# Side-chain replacements in a minibinder against TsaE

The target is the tRNA threonylcarbamoyladenosine biosynthesis protein TsaE from Flavobacteriales.

Target sequence: MKRYKIKNLDELQAFVKKHKAQFDTPNCFAFKGEMGSGKTTLIQLLLKSFGVNDLQGSPTYAIVNQYYNDSTHKEYYHLDCYRIKNDFEAFDLGLEELFNEKKTIFIEWPEKVMQFLPEETVWITIHHESDDTRTIDIAYEY

Starting binder sequence: SLEERIARLLEEQERWLRRRGYSEEDVSTQMRVLRSYAAEGGPPPLSEREAERIRKKGSERFWGLVELFAALAARRAQ

Structure prediction before any mutation:
């Protein structure tokens, strides 16, 4: 597990610039944190760093946003599982099939779909420390 | 098909258990329980030892699949 302390937005942007290659791979990246902890902001910064220009915010109601970079021919998924009520609903949406298609997937509220996440899922936990200060933990095995 | 999706979930769970270092006994018992829920909507006959091992060793992932398979079996029964 690697831990990073982020004091403000400038440091978050620098973190993204430095580490973006690790997130631009065919993996599930599961983002844990309290509401307002910065999960969506971090995901949006990552997507922007990958050349995605038409960001639509967190897909809380739609559950899934799909993005495509025409220049690199890469696609990205942003999921917000907050409104998923139970395992049956997640299964009806086909999320387990999506997670196994070797895509780059950023998942908010992964607790709602734990049983469907691939074993190699990368876990990112964001802790709100104070005002603008966050701690980001990255674990490649859980 | 639904059956293929269930089979893949079972295969993935078995692989997950082995990679997490579960004993062959625990893998065998947990997978027998999951297959029973997938097929019948309920647990197989279990010894007291097996039931205790399930209670002690069952992950969130395991119990999530139990609940899913029970719900799918109940829907098929209608």
């Amino acid at each position: 597990m690697k831990r990073y302390k982020i004091k403000n937005l400038d440091e978050l942007q620098a973190f993204v610039k430095k580490h973006k290659a690790q997130f631009d791979t065919p993996n599930c990246f599961a983002f844990k944190g309290e509401m307002g902890s910065g999960k969506t902001t971090l995901i949006q910064l990552l997507l922007k760093s990958f050349g995605v220009n038409d960001l639509q915010g967190s897909p809380t109601y739609a559950i899934v946003n799909q993005y495509y970079n025409d220049s690199t021919h890469k696609e990205y998924y942003h999921l917000d599982c907050y409104r998923i009520k139970n395992d049956f609903e997640a299964f009806d949406l086909g999320l387990e099939e999506l997670f196994n298609e070797k895509k780059t997937i950023f998942i908010e509220w992964p607790e709602k779909v734990m049983q469907f996440l691939p074993e190699e899922t990368v876990w990112i936990t964001i802790h709100h420390e104070s005002d603008d200060t966050r701690t980001i933990d990255i674990a490649y095995e859980y | 098909s639904l059956e293929e999706r269930i089979a893949r979930l079972l295969e993935e769970q078995e692989r997950w258990l082995r990679r997490r270092g579960y004993s062959e006994e625990d893998v065998s018992t947990q997978m027998r329980v999951l297959r029973s829920y997938a097929a019948e909507g309920g647990p197989p006959p279990l010894s007291e030892r097996e039931a205790e091992r399930i209670r002690k060793k069952g992950s969130e992932r395991f119990w999530g699949l139990v609940e899913l398979f029970a719900a799918l079996a109940a829907r098929r029964a209608q």

All structures and changes in binding described here are computed predictions, not measurements.

## Helices 1 and 4 along the target's helical surface

The first candidate makes the replacement E60V in the starting binder, which serves as the initial template, and the outcome is a large predicted loss. In the template, E60 lies in helix 4 and only grazes the target's M114. With valine there, the complex can no longer be modelled reliably. Valine is β-branched and less suited to a helix than glutamate, so the cost may lie in the binder's own structure; the faint original contact does not explain it.

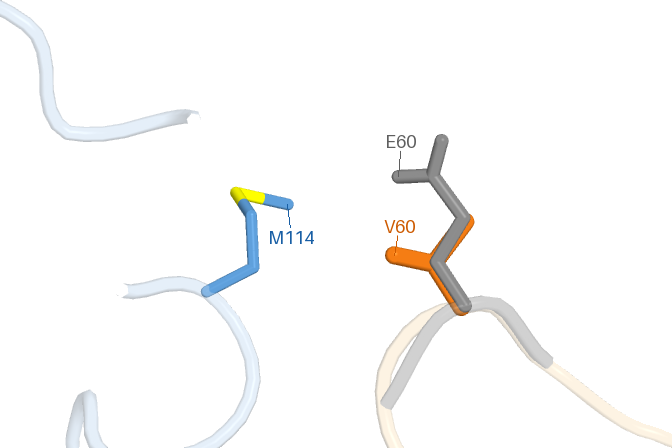
The E60V replacement beside the target's M114, with the old side chain in gray, the new one in orange and target residues in blue. Each close-up shows one of several predicted models, with close polar atoms joined by dashes; the description keeps to bonds found in a majority of the models.

R5L, in helix 1, also gives a large predicted loss. The template's R5 packs against the target's F91 and E97, hydrogen-bonds to the backbone of F91 and forms salt bridges with E96 and E97. The leucine candidate has no dependable placement on the target. Leucine offers nonpolar surface but neither charge nor a side-chain hydrogen-bond donor, which suggests that this site needs more than packing.

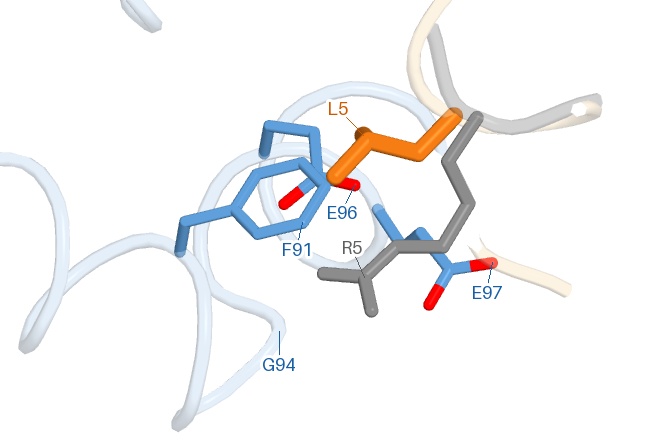
R5L, overlaid on the template's pose, with the target's F91, G94, E96 and E97.

The combination L2A+E60T+R61D+L72E results in a large predicted loss, and its binding mode is unresolved. In the template, L2 of helix 1 rests on the target's F91, and L72 of helix 4 on F88 and F91. Also in helix 4, E60 brushes the target's M114, while R61 packs against Q115 and hydrogen-bonds to the backbone of M114 and L117. The replacements shorten one leucine, put a charge in place of the other, add a β-branched residue and exchange a long hydrogen-bond donor for a short acceptor. Any of these could contribute.

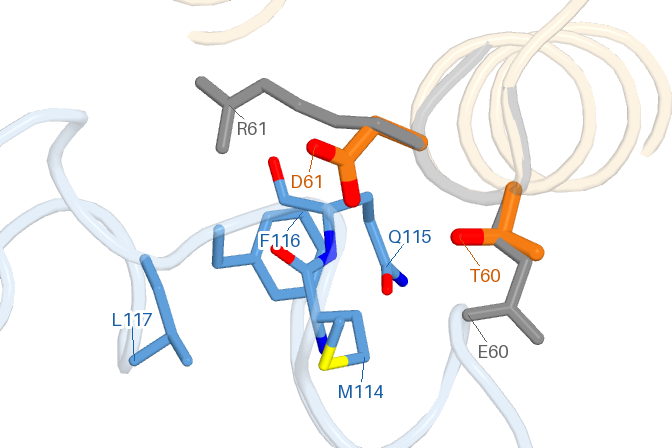
R61D and E60T, superimposed on the template's pose, near the target's M114, Q115, F116 and L117.

For R5A+W16Y+G58L+L68E the predicted loss is again large, with no trustworthy model of the complex. Alanine removes the R5 side chain that pairs with the target's E96 and E97. Tyrosine shrinks the ring of W16, which lies against the target's E119 from helix 1, and leucine adds bulk at G58, a loop residue without a stable contact. L68, in helix 4, sits among the target's D87, F88, F91 and F116, where a glutamate would face aromatic rings and a like charge. That is a plausible liability, although its effect is not isolated.

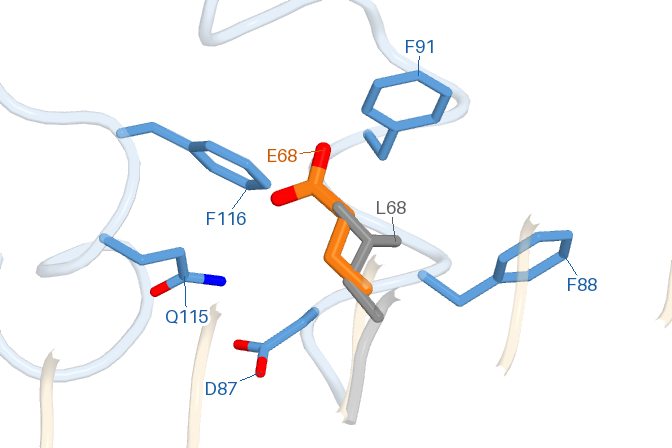
L68E, laid onto the template's pose, among the target's D87, F88, F91, Q115 and F116.

## Helix 1 and the loop around position 58

R19M leaves predicted binding essentially unchanged, and the template is retained. R19, in helix 1, packs on the target's E119 and forms a salt bridge with it. Methionine keeps the packing without the charge, and the binder's R15 gains a salt bridge to the target's E120. The ion pair at position 19 therefore appears dispensable, perhaps because it is exposed to water or because R15 compensates.

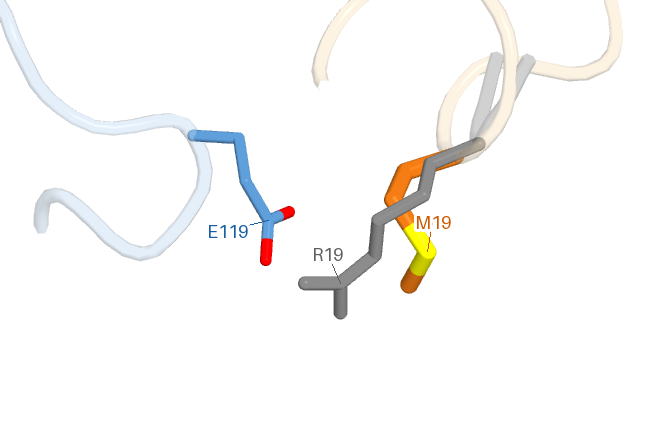
R19M next to the target's E119.

A large predicted loss follows from R5N+L9F+R19Y+R20V, all in helix 1, and the binder is not placed with any certainty. Asparagine cannot reproduce the salt bridges of R5, and phenylalanine adds bulk where L9 fits against the target's F91, E96 and F116. Tyrosine and valine remove the charges with which R19 and R20 engage the target's E119, and valine also cannot supply R20's side-chain reach toward the backbone of Y142. Given R5L, the change at position 5 might suffice, but the effects cannot be separated.

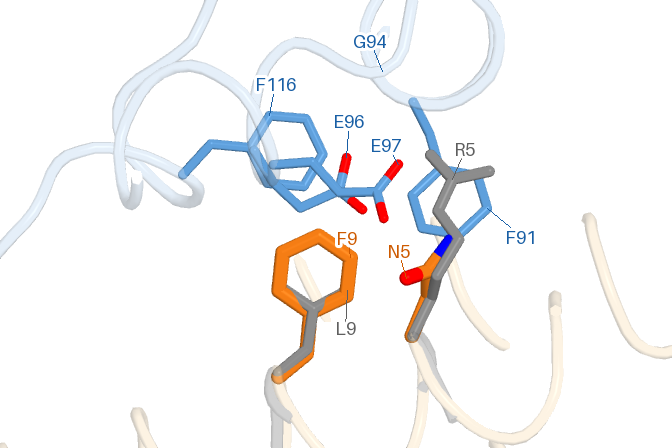
R5N and L9F, overlaid on the template's pose, with the target's F91, G94, E96, E97 and F116.

With G58A, predicted binding stays about level, and the replacement is not carried forward. Neither glycine nor alanine at this loop position makes a lasting contact with the target. The loop evidently tolerates a methyl group without benefiting from it.

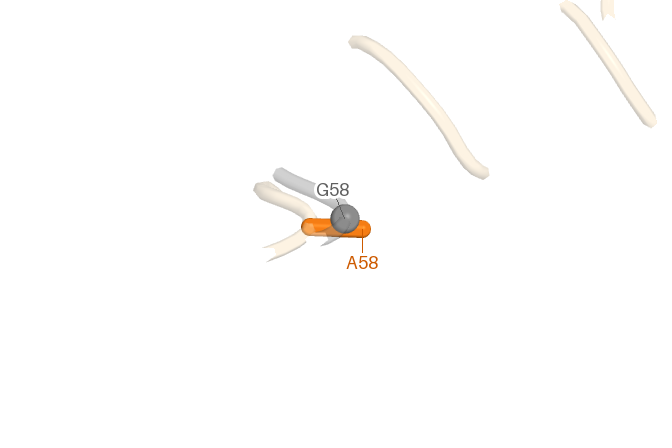
G58A, with no target residue close enough to be drawn.

R20H likewise produces no appreciable predicted gain or loss, so the template stands. In helix 1, R20 forms a salt bridge with the target's E119 and a hydrogen bond to the backbone of Y142. The shorter, mostly neutral histidine gives up both and makes only marginal contact with Y142. As at position 19, this arginine seems individually expendable.

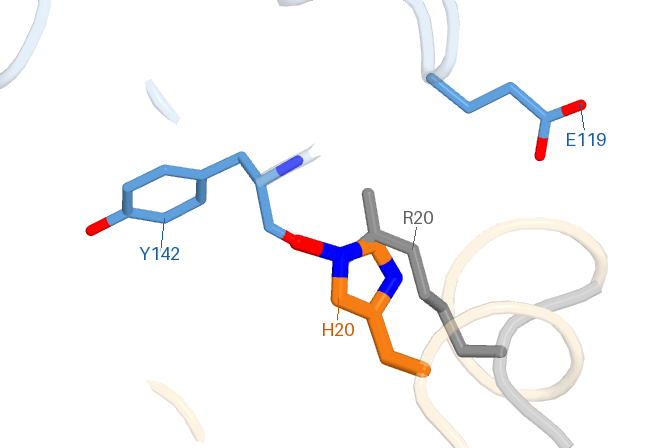
R20H near the target's E119 and Y142.

## Position 5 and the target's F91, E96 and E97

Introducing R5Y leads to a large predicted loss, and no reliable bound arrangement emerges. Tyrosine could in principle pack against the target's F91 and donate a hydrogen bond, as arginine does. It cannot form the salt bridges to E96 and E97, however, and its rigid ring may fit poorly where a flexible chain lay.

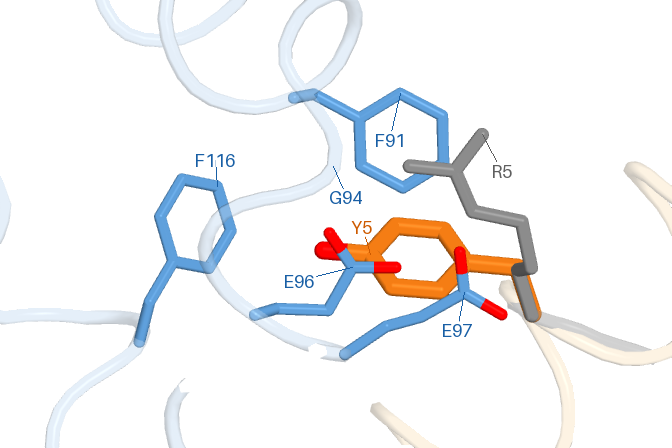
R5Y, superimposed on the template's pose, with the target's F91, G94, E96, E97 and F116.

The conservative replacement R5K carries a large predicted loss as well, leaving the position of the binder uncertain. Lysine preserves the positive charge and a long aliphatic stem, so charge alone does not account for what R5 provides. The likely distinction is arginine's flat guanidinium group, whose several donors can engage the target's F91 backbone and the neighbouring carboxylates at once.

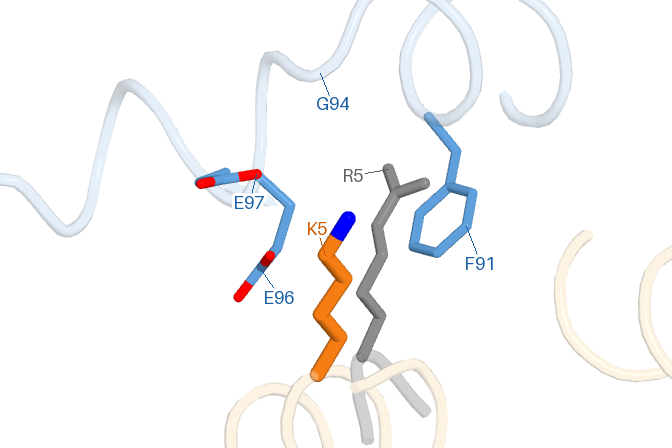
R5K with the target's F91, G94, E96 and E97.

## Helix 4, the aromatic patch and their surroundings

E3A+R19A+G64N+L68F yields a predicted gain and becomes the template. In helix 1, position 3 has no persistent target contact before or after, and A19 still packs on the target's E119 without the former salt bridge. In helix 4, G64 only skims the target's D87 and Q115, whereas N64 packs against Q115. F68 meets the same target residues as L68, namely D87, F88, F91 and F116, and its larger ring may fill this aromatic patch more completely.

Other contacts shift too. The binder's E12 now packs on the target's P118, and R15 forms salt bridges with E119 and E120. The binder's E67 no longer lies close to the like-charged D87 of the target, and L72 loses contact with F91. The gain belongs to the set as a whole, since none of its replacements is tested alone.

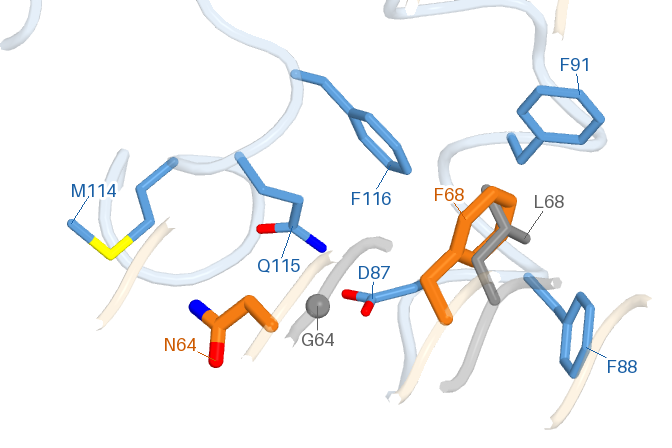
L68F and G64N with the target's D87, F88, F91, M114, Q115 and F116.

Adding A51R brings a further predicted gain, and this candidate takes over as the template. Position 51 is in helix 3, where neither alanine nor arginine has a steady contact with the target, so the contacts do not explain the result. A more stable binder fold or long-range attraction to the acidic target surface is possible, but conjectural.

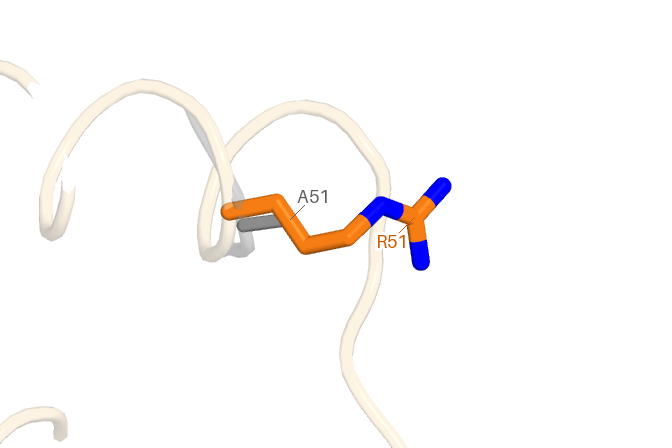
A51R, which has no target residue near enough to be shown.

The candidate R8E+R20L+R61K+L65E shows a large predicted loss and cannot be positioned reliably. R8, in helix 1, forms a salt bridge with the target's E97, which glutamate would turn into a repulsion. Leucine lacks the polar groups with which R20 now engages the target's E119 and the backbone of Y142. In helix 4, lysine may not reproduce the hydrogen bonds from R61 to the target's M114 and L117 backbone, and glutamate puts a charge where L65 packs on Q115. No single cause can be assigned.

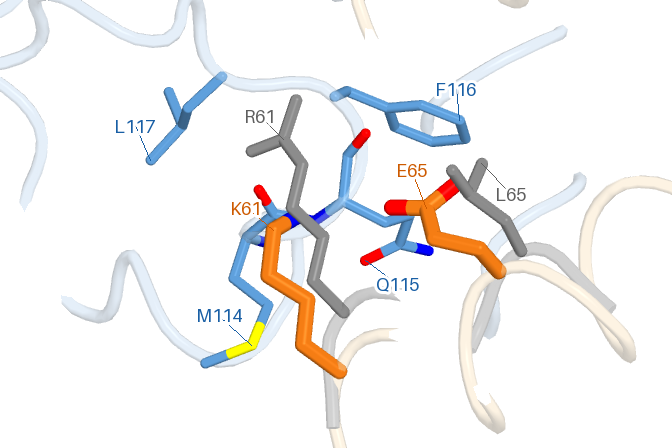
R61K and L65E, laid onto the template's pose, beside the target's M114, Q115, F116 and L117.

W16F+R20N+R61L+L72R also registers a large predicted loss, without a credible bound structure. Phenylalanine offers less surface than W16 to the target's E119, and asparagine lacks the reach and charge of R20. Leucine at position 61 has no side-chain donor for the target's M114 and L117 backbone, while R72 replaces a leucine resting on the target's F88. Each candidate that alters R61 loses heavily in the predictions, but always alongside other replacements, so its importance remains an inference.

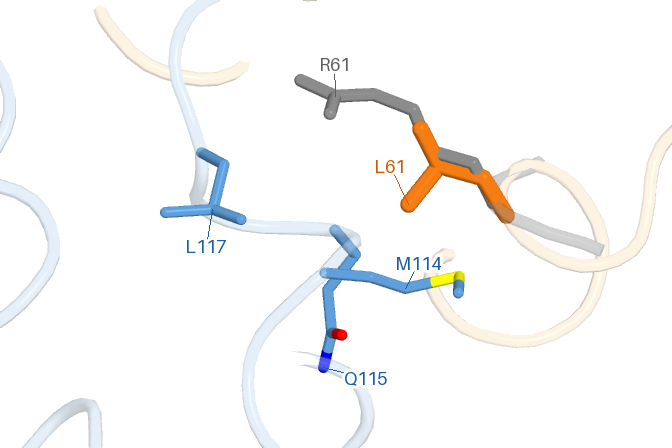
R61L, overlaid on the template's pose, with the target's M114, Q115 and L117.

## The inner face of helix 1

On its own, R5A causes a large predicted loss in the current template, and the modelled complex becomes unreliable. R5 still links the target's F91, E96 and E97, and a methyl group can replace neither that packing nor those polar bonds. The changes accumulated elsewhere apparently do not relieve the dependence on this arginine.

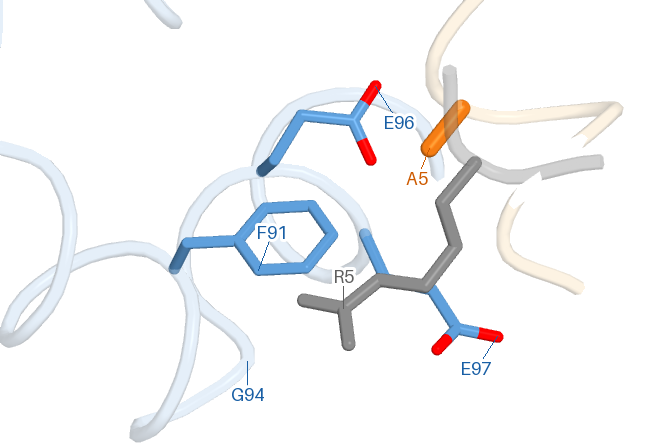
R5A with the target's F91, G94, E96 and E97.

E12Q delivers a predicted gain and is carried forward. In the template, E12 of helix 1 packs on the target's P118 and hydrogen-bonds to the backbone of E119, but lies near the like-charged E120. Glutamine keeps the P118 packing and instead hydrogen-bonds to the target's N100 and the backbone of F116 and L117. The amide is nearly the same size as the carboxylate, yet it is neutral and can donate as well as accept hydrogen bonds. Relief of repulsion and better hydrogen bonding probably both contribute.

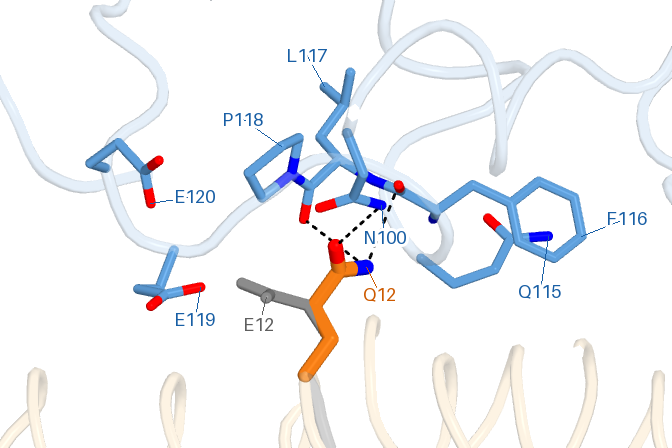
E12Q among the target's N100, F116, L117, P118, E119 and E120.

## The resulting interface

The best design overall carries E3A+E12Q+R19A+A51R+G64N+L68F. It shows a large predicted gain over the starting binder, and its interface is modelled with confidence.

Final binder sequence: SLAERIARLLEQQERWLRARGYSEEDVSTQMRVLRSYAAEGGPPPLSERERERIRKKGSERFWNLVEFFAALAARRAQ

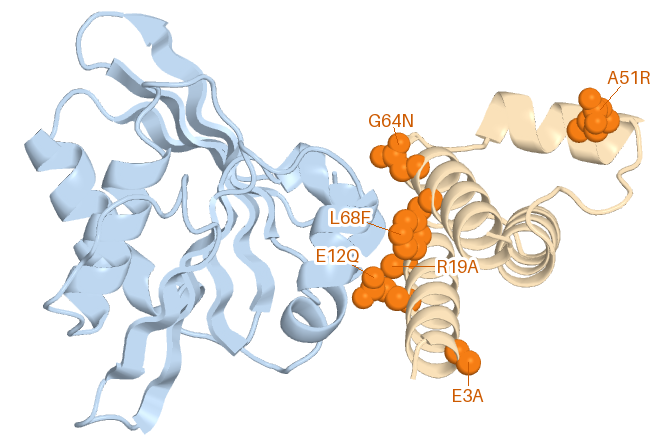
The whole final complex, with the target in pale blue, the binder in pale orange and the side chains that differ from the start as orange spheres.

The predictions favor a binder that covers the target's F88, F91 and F116 with nonpolar side chains and meets the surrounding acids and backbone with well-placed donors. The clearest requirement is arginine at binder position 5, against the target's F91, E96 and E97; leucine, tyrosine, lysine and alanine each give a large predicted loss. At position 12, a neutral amide is favored over an acid.

Support is less direct for the binder's L2, L9, F68 and L72 on the aromatic patch, R8 beside the target's E97, W16 on E119, N64 and L65 on Q115, and R61 on the M114 and L117 backbone, because these positions are varied only in combinations. Arginine at position 51 is favored without an evident contact, while positions 19, 20 and 58 tolerate at least some replacements. The predictions argue against replacing R5 or putting valine at position 60 and, more tentatively, against placing charges on the aromatic patch or acids opposite the target's own.